Substitutions in a minibinder against bacterial uracil-DNA glycosylase

The surface this binder covers on bacterial uracil-DNA glycosylase is a helical stretch and the loops around it. Charged and polar side chains sit at one end of the stretch, followed by a small aliphatic patch, and the loops add proline and aromatic rings. The binder has 86 residues and meets this surface mainly through its first two helices. All structures and binding outcomes here are computed, not measured at the bench.

Target sequence: MDVSWKLQIQQFIDDVRQNLDAARVEPGFTRGDPRLRALAAATVEALAAERGQDAAPPWAVNVPPLAHPWFVSGIENLKAAALVESPVYFRRRNIFVLGNFLARA

Starting binder: NPGLGPYDGESNPNNVGLVLIELDKQVRERPGFSRRTLEKLLEIAEAIERFFRRANAREPAPEYRRYAARARRVAALIRAQLRRLA

Predicted starting complex, target first:
Amino acid sequence: MDVSWKLQIQQFIDDVRQNLDAARVEPGFTRGDPRLRALAAATVEALAAERGQDAAPPWAVNVPPLAHPWFVSGIENLKAAALVESPVYFRRRNIFVLGNFLARA
Amino acid sequence: NPGLGPYDGESNPNNVGLVLIELDKQVRERPGFSRRTLEKLLEIAEAIERFFRRANAREPAPEYRRYAARARRVAALIRAQLRRLA
């Protein structure tokens, strides 16, 4: 379900913020979905960088960028904001998130 | 705020081109951007133009020149919108 992956990515962010070791294994909710795999990989890289870690897990490093830009919010009026605000770890994978994507609830 | 990643020397030109196409669409189709947002979109358009000019300088190609020209036109559209807000 689409709502399910949004909740699961938010829980994953919270888990990784509590303990980076939570990102050591690729999360199961991304299975079979290249967009969710790329999103999770970019998320892990960004959170690791916030903590000053210089290495992301091998599974994340090896996830390729998307062939086409993905504007994660799905809201047309927010695409310009996403172009401006998306962190480098997402942009290099052709993913455009709003600046508050990694914020806690 | 210069974290404009897809527009640096490591960026894939195809991805930068797709971003330019979306930027062009947003500028042409969306009224009502704030001055601050337009200024940031202008920085992006100018960075994309520089990216394709550099790519063309390293390996001349008509598509790089076409994308650089398109980015310049998008920057001009953004400047026109900024003038209307003044």

In the starting model, binder helix 1 sets E22, K25 and Q26 against target E76 and K79, while its L18, V19 and L23 rest on target P69, F96 and L83, respectively. Helix 2 covers target V84 with K40, L41 and I44. Every substitution below is in the binder and is made on the current lead, meaning the best design so far, initially the starting binder.

1. Predicted affinity following Q26N and F33W turns out lower. In the lead, binder Q26 on helix 1 hydrogen-bonds to target E76 and leans on K79, while binder F33, in a loop, covers target A80. The variant has no reliable bound model. Asparagine may be too short or tryptophan too bulky, but the effects cannot be separated.

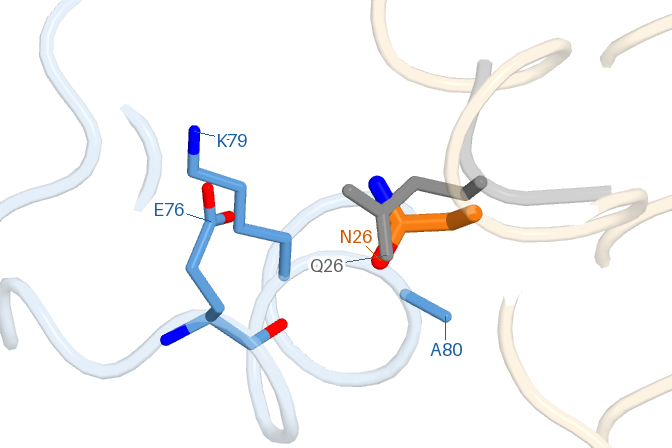
Q26N beside target E76, K79 and A80, with the old side chain gray, the new one orange and target residues blue. In every panel, a dashed line is a polar contact in that particular model; the text goes by what most predictions agree on, which may be fewer bonds.

2. With Q26H and L41Y, the binder is expected to bind the target less readily. Histidine replaces the glutamine that bonds to target E76, and tyrosine puts a large ring where binder L41 fits against target A80 and V84. Either could spoil the fit, though the complex is too uncertain to show how.

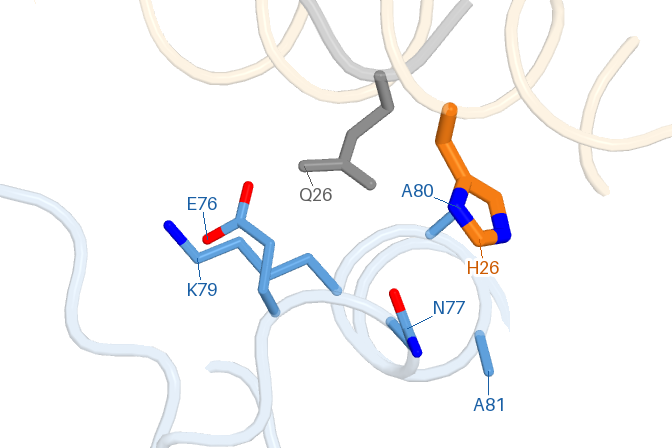
Q26H with target E76, N77, K79, A80 and A81.

3. In terms of predicted binding, L4S with L41I is a step backward from the current lead. Binder L4, in the N-terminal loop, only grazes target R91, whereas binder L41 sits on the aliphatic patch. Isoleucine keeps the hydrophobicity but branches closer to the backbone, so shape may matter. With no dependable placement of the variant, serine remains a suspect too.

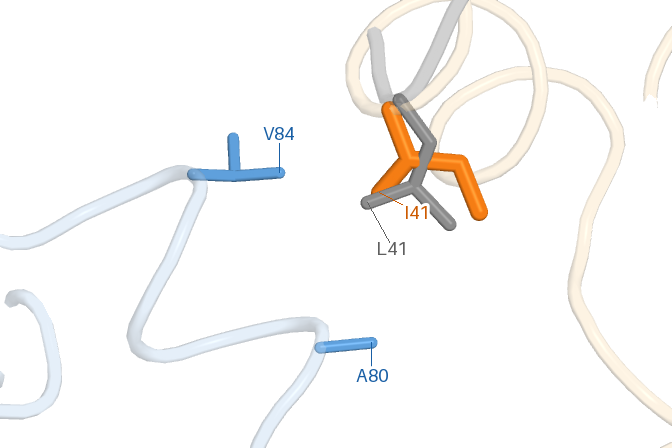
L41I next to target A80 and V84.

4. Once E22Y and R30L are introduced, the design becomes a weaker binder in the model. Binder E22 forms a salt bridge with target K79 and touches F71, and binder loop residue R30 hydrogen-bonds to target N77. The new side chains cannot reproduce that salt bridge and hydrogen bond, which may be why no convincing complex emerges.

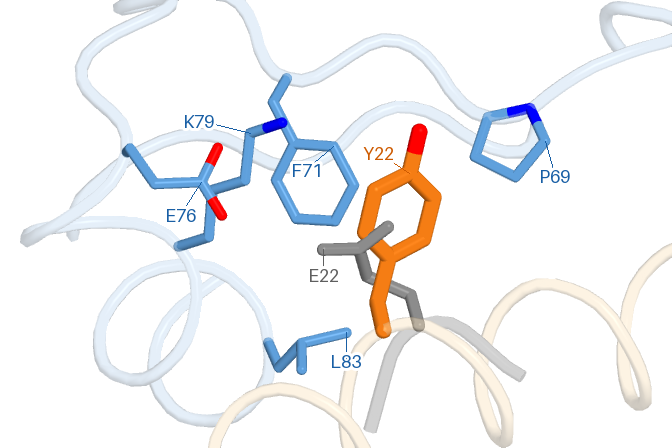
E22Y among target P69, F71, E76, K79 and L83.

5. Carrying G3D and E22L, the binder forms a predicted interaction weaker than that of the current lead. Binder G3, in a loop, has no stable contact. Leucine at binder position 22 would remove a negative charge near target E76, but also the salt bridge to target K79. The new contacts are unresolved, but designs 4 and 5 together hint that the glutamate is worth keeping.

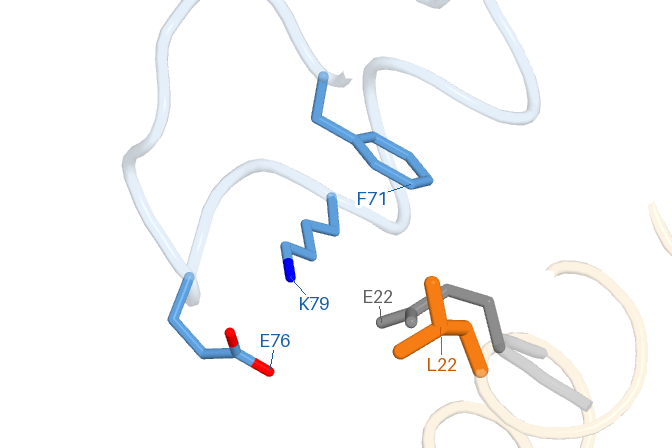
E22L alongside target F71, E76 and K79.

6. In the A61S variant, computed binding is about as strong as in the current lead. This binder loop position makes no lasting contact as alanine or serine, so the added hydroxyl presumably has nothing on the target to engage. The substitution is not kept.

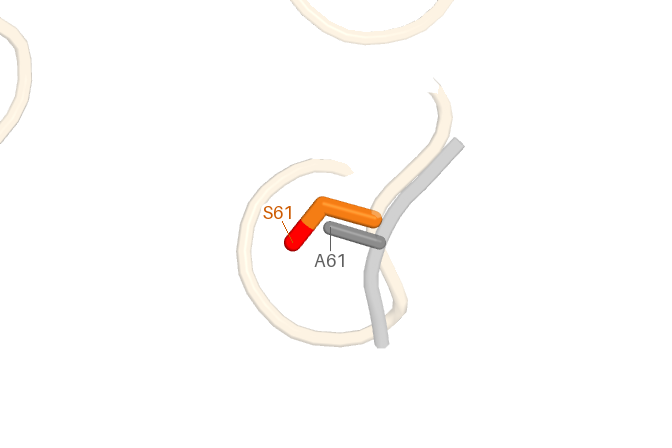
A61S, with no target residue near enough to draw.

7. Modelled affinity following L18Y and Q26Y comes out lower. Both are on binder helix 1, where L18 lies against target P69 and Q26 bonds to target E76. The variant cannot be placed with confidence. Asparagine, histidine and tyrosine at binder position 26 have now all accompanied losses, suggesting that glutamine's reach and flexibility suit the site, although none is tested alone.

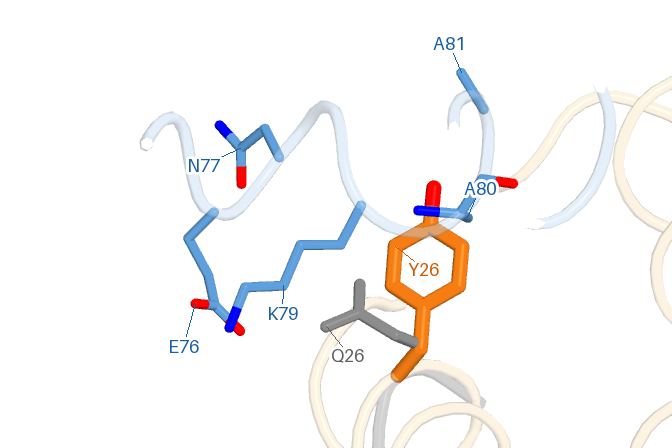
Q26Y, laid onto the earlier design's pose, with target E76, N77, K79, A80 and A81.

8. Given K25Y and F33W, the binder is predicted to engage the target less readily. Tyrosine cannot replace the salt bridge from binder K25 to target E76, and tryptophan again enlarges the ring facing target A80. Lost charge pairing and crowding are both plausible, with no trustworthy structure to decide between them. The starting binder is still the current lead.

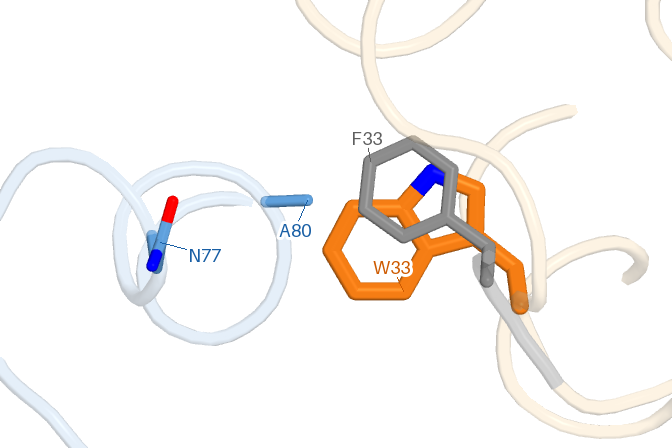
F33W near target N77 and A80.

9. For predicted binding, L18E is a large improvement over the current lead. Leucine at this helix 1 position contacts only target P69. Glutamate keeps that contact, and also lies against target H68 and hydrogen-bonds to it. Its methylenes probably stand in for leucine while its carboxylate gives the histidine a polar partner. As a lone substitution it earns the credit, and this design becomes the current lead.

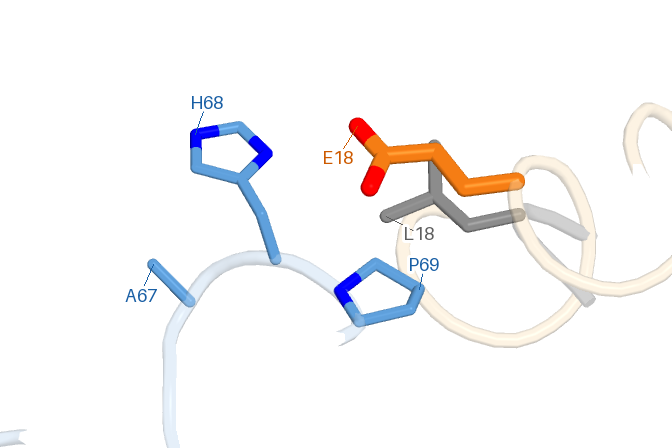
L18E beside target A67, H68 and P69.

10. Once L23F is introduced, the design is expected to be a much weaker binder. Binder L23 on helix 1 meets target L83, leucine against leucine. With phenylalanine, no well-defined complex is found. The side chain is still hydrophobic, so the likely trouble is the size and flat shape of the ring.

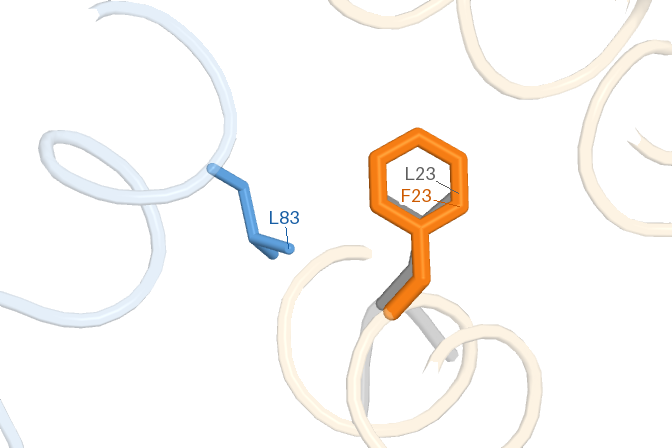
L23F with target L83.

11. Carrying P31D and N56D, the binder forms a modelled interaction that roughly matches that of the current lead. Binder position 31 is in a loop and 56 is on helix 2, and neither holds a contact with the target before or after. The added charges seem too remote to matter and are not carried forward.

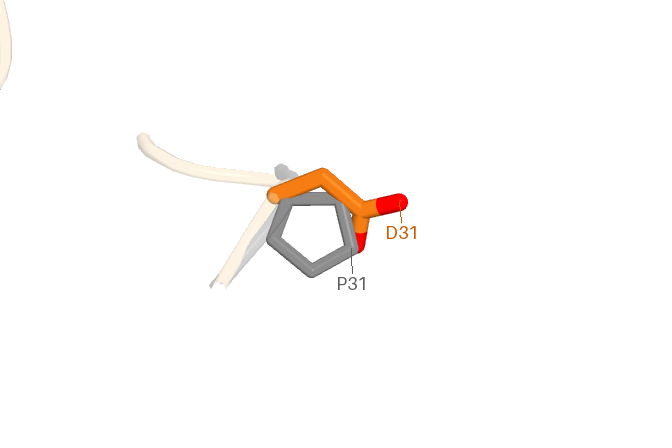
P31D, with no target residue within drawing range.

12. In the L23Y variant, predicted binding is far weaker than in the current lead. Tyrosine still touches target L83 and even hydrogen-bonds to its backbone, but binder I44 loses its own contact with L83. Together with L23F, this suggests that an aromatic ring disrupts the way both binder helices close around that leucine. A new hydrogen bond need not pay for disturbed packing.

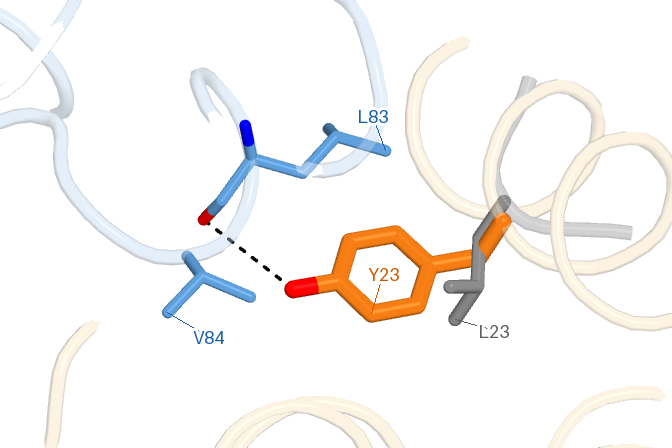
L23Y next to target L83 and V84.

13. Computed affinity following G9D and E10F turns out higher. Neither original loop residue has a persistent contact. Binder D9 now rests on target V88 and forms a salt bridge with R91, while binder F10 stays off the target. Nearby, binder P6 gains a backbone hydrogen bond to target R91, and binder Y7 settles against target V84 and bonds to its backbone. Aspartate anchoring the loop is a natural reading, but it is not isolated from E10F. Both pass into the current lead.

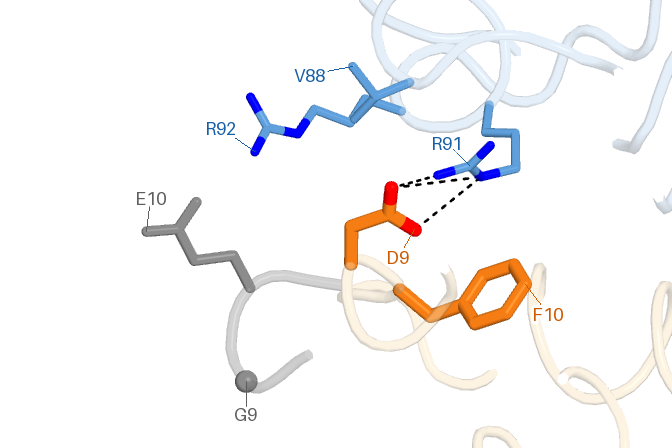
G9D and E10F with target V88, R91 and R92, the old binder laid onto the new pose.

14. With N1S and V16A, the binder is now predicted to bind more readily. Neither the N-terminal residue nor position 16 on helix 1 has a steady hold on the target in either form. The only contact change is that binder Q26 stops leaning on target K79, so the contacts do not explain the gain. This design becomes the current lead.

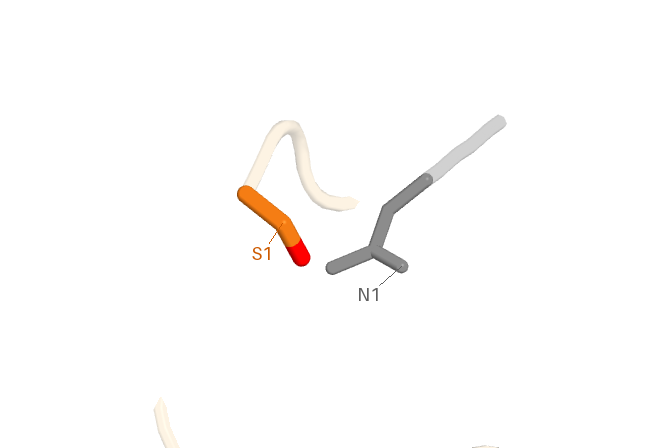
N1S, the old binder laid onto the new pose, with no target residue close enough to show.

15. In terms of modelled binding, D9W is a step back from the current lead. Tryptophan spreads over target R91, R92 and F96, but gives up aspartate's salt bridge to R91 and its contact with V88. Binder Y7 also loses its packing against target V84. Charge pairing appears to serve this loop better than a broad ring does, and D9 stays.

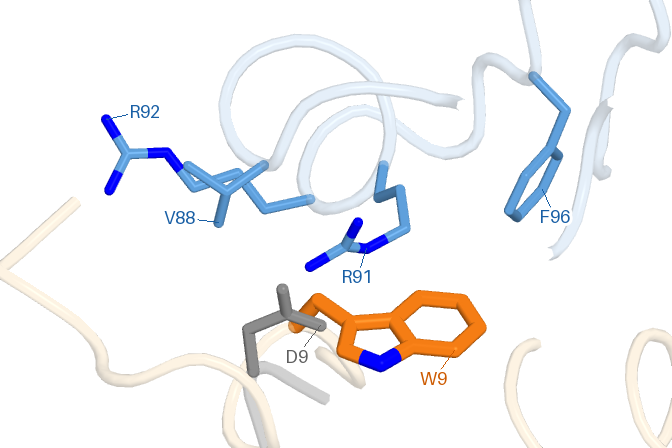
D9W among target V88, R91, R92 and F96.

16. Once Y7R and L41A are introduced, the predicted interaction becomes much weaker. In the lead, binder Y7 bonds to the backbone of target V84 and lies against V84 and R91, and binder L41 also touches V84. Arginine would bring a positive charge toward target R91, and alanine would leave V84 less covered. Both explanations are inferences, as the variant has no credible bound arrangement.

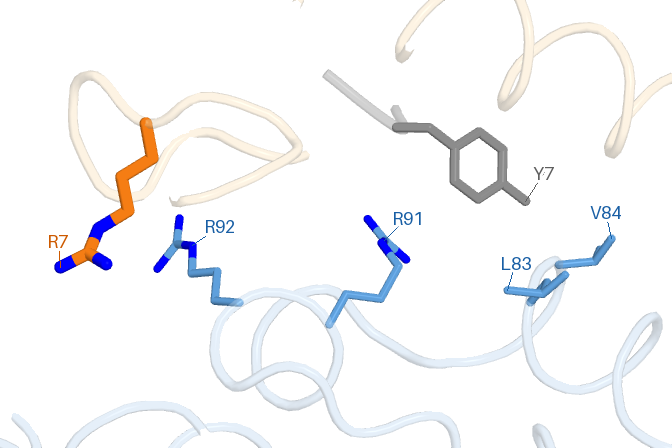
Y7R, laid onto the earlier design's pose, with target L83, V84, R91 and R92.

17. Carrying K25N and L41V, the binder is expected to hold the target far more weakly than the current lead does. Asparagine loses lysine's salt bridge to target E76, and the shorter valine only brushes target V84. Binder R30 also loses its hydrogen bond to the backbone of target N77, although binder Q26 regains contact with target K79. Both the charged and aliphatic regions suffer, so neither substitution can take the blame alone.

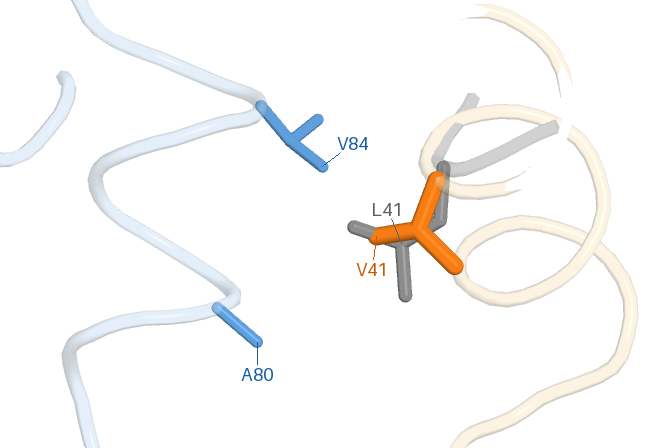
L41V beside target A80 and V84.

The best design overall is design 14, which carries N1S, G9D, E10F, V16A and L18E. It is predicted to bind far better than the starting binder, and its interface is modelled with confidence.

Final binder: SPGLGPYDDFSNPNNAGEVLIELDKQVRERPGFSRRTLEKLLEIAEAIERFFRRANAREPAPEYRRYAARARRVAALIRAQLRRLA

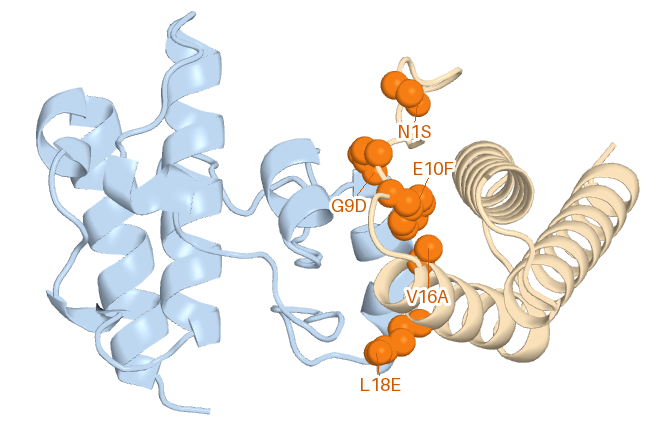
The whole final complex, with the target pale blue, the binder pale orange and side chains that differ from the start as orange spheres.

So what does this target want? On the aliphatic patch, the predictions favor medium-sized aliphatic side chains: binder L23, L41 and I44 over target L83 and V84, with binder F33 alongside on target A80. Aromatic rings at binder position 23 are the clearest thing to avoid. Every replacement of binder L41, and tryptophan at 33, also accompanies a predicted loss, though always with a second substitution.

Around that patch, the predictions favor matched polar partners. The best supported are binder glutamate 18 for target H68 and binder aspartate 9 for target R91, with binder Y7 nearby on target V84. Evidence from paired substitutions supports keeping binder E22 for target K79, binder K25 and Q26 for target E76, and binder R30 for target N77. Avoid trading these polar contacts for hydrophobic or aromatic bulk, since every design that does so is predicted to bind worse.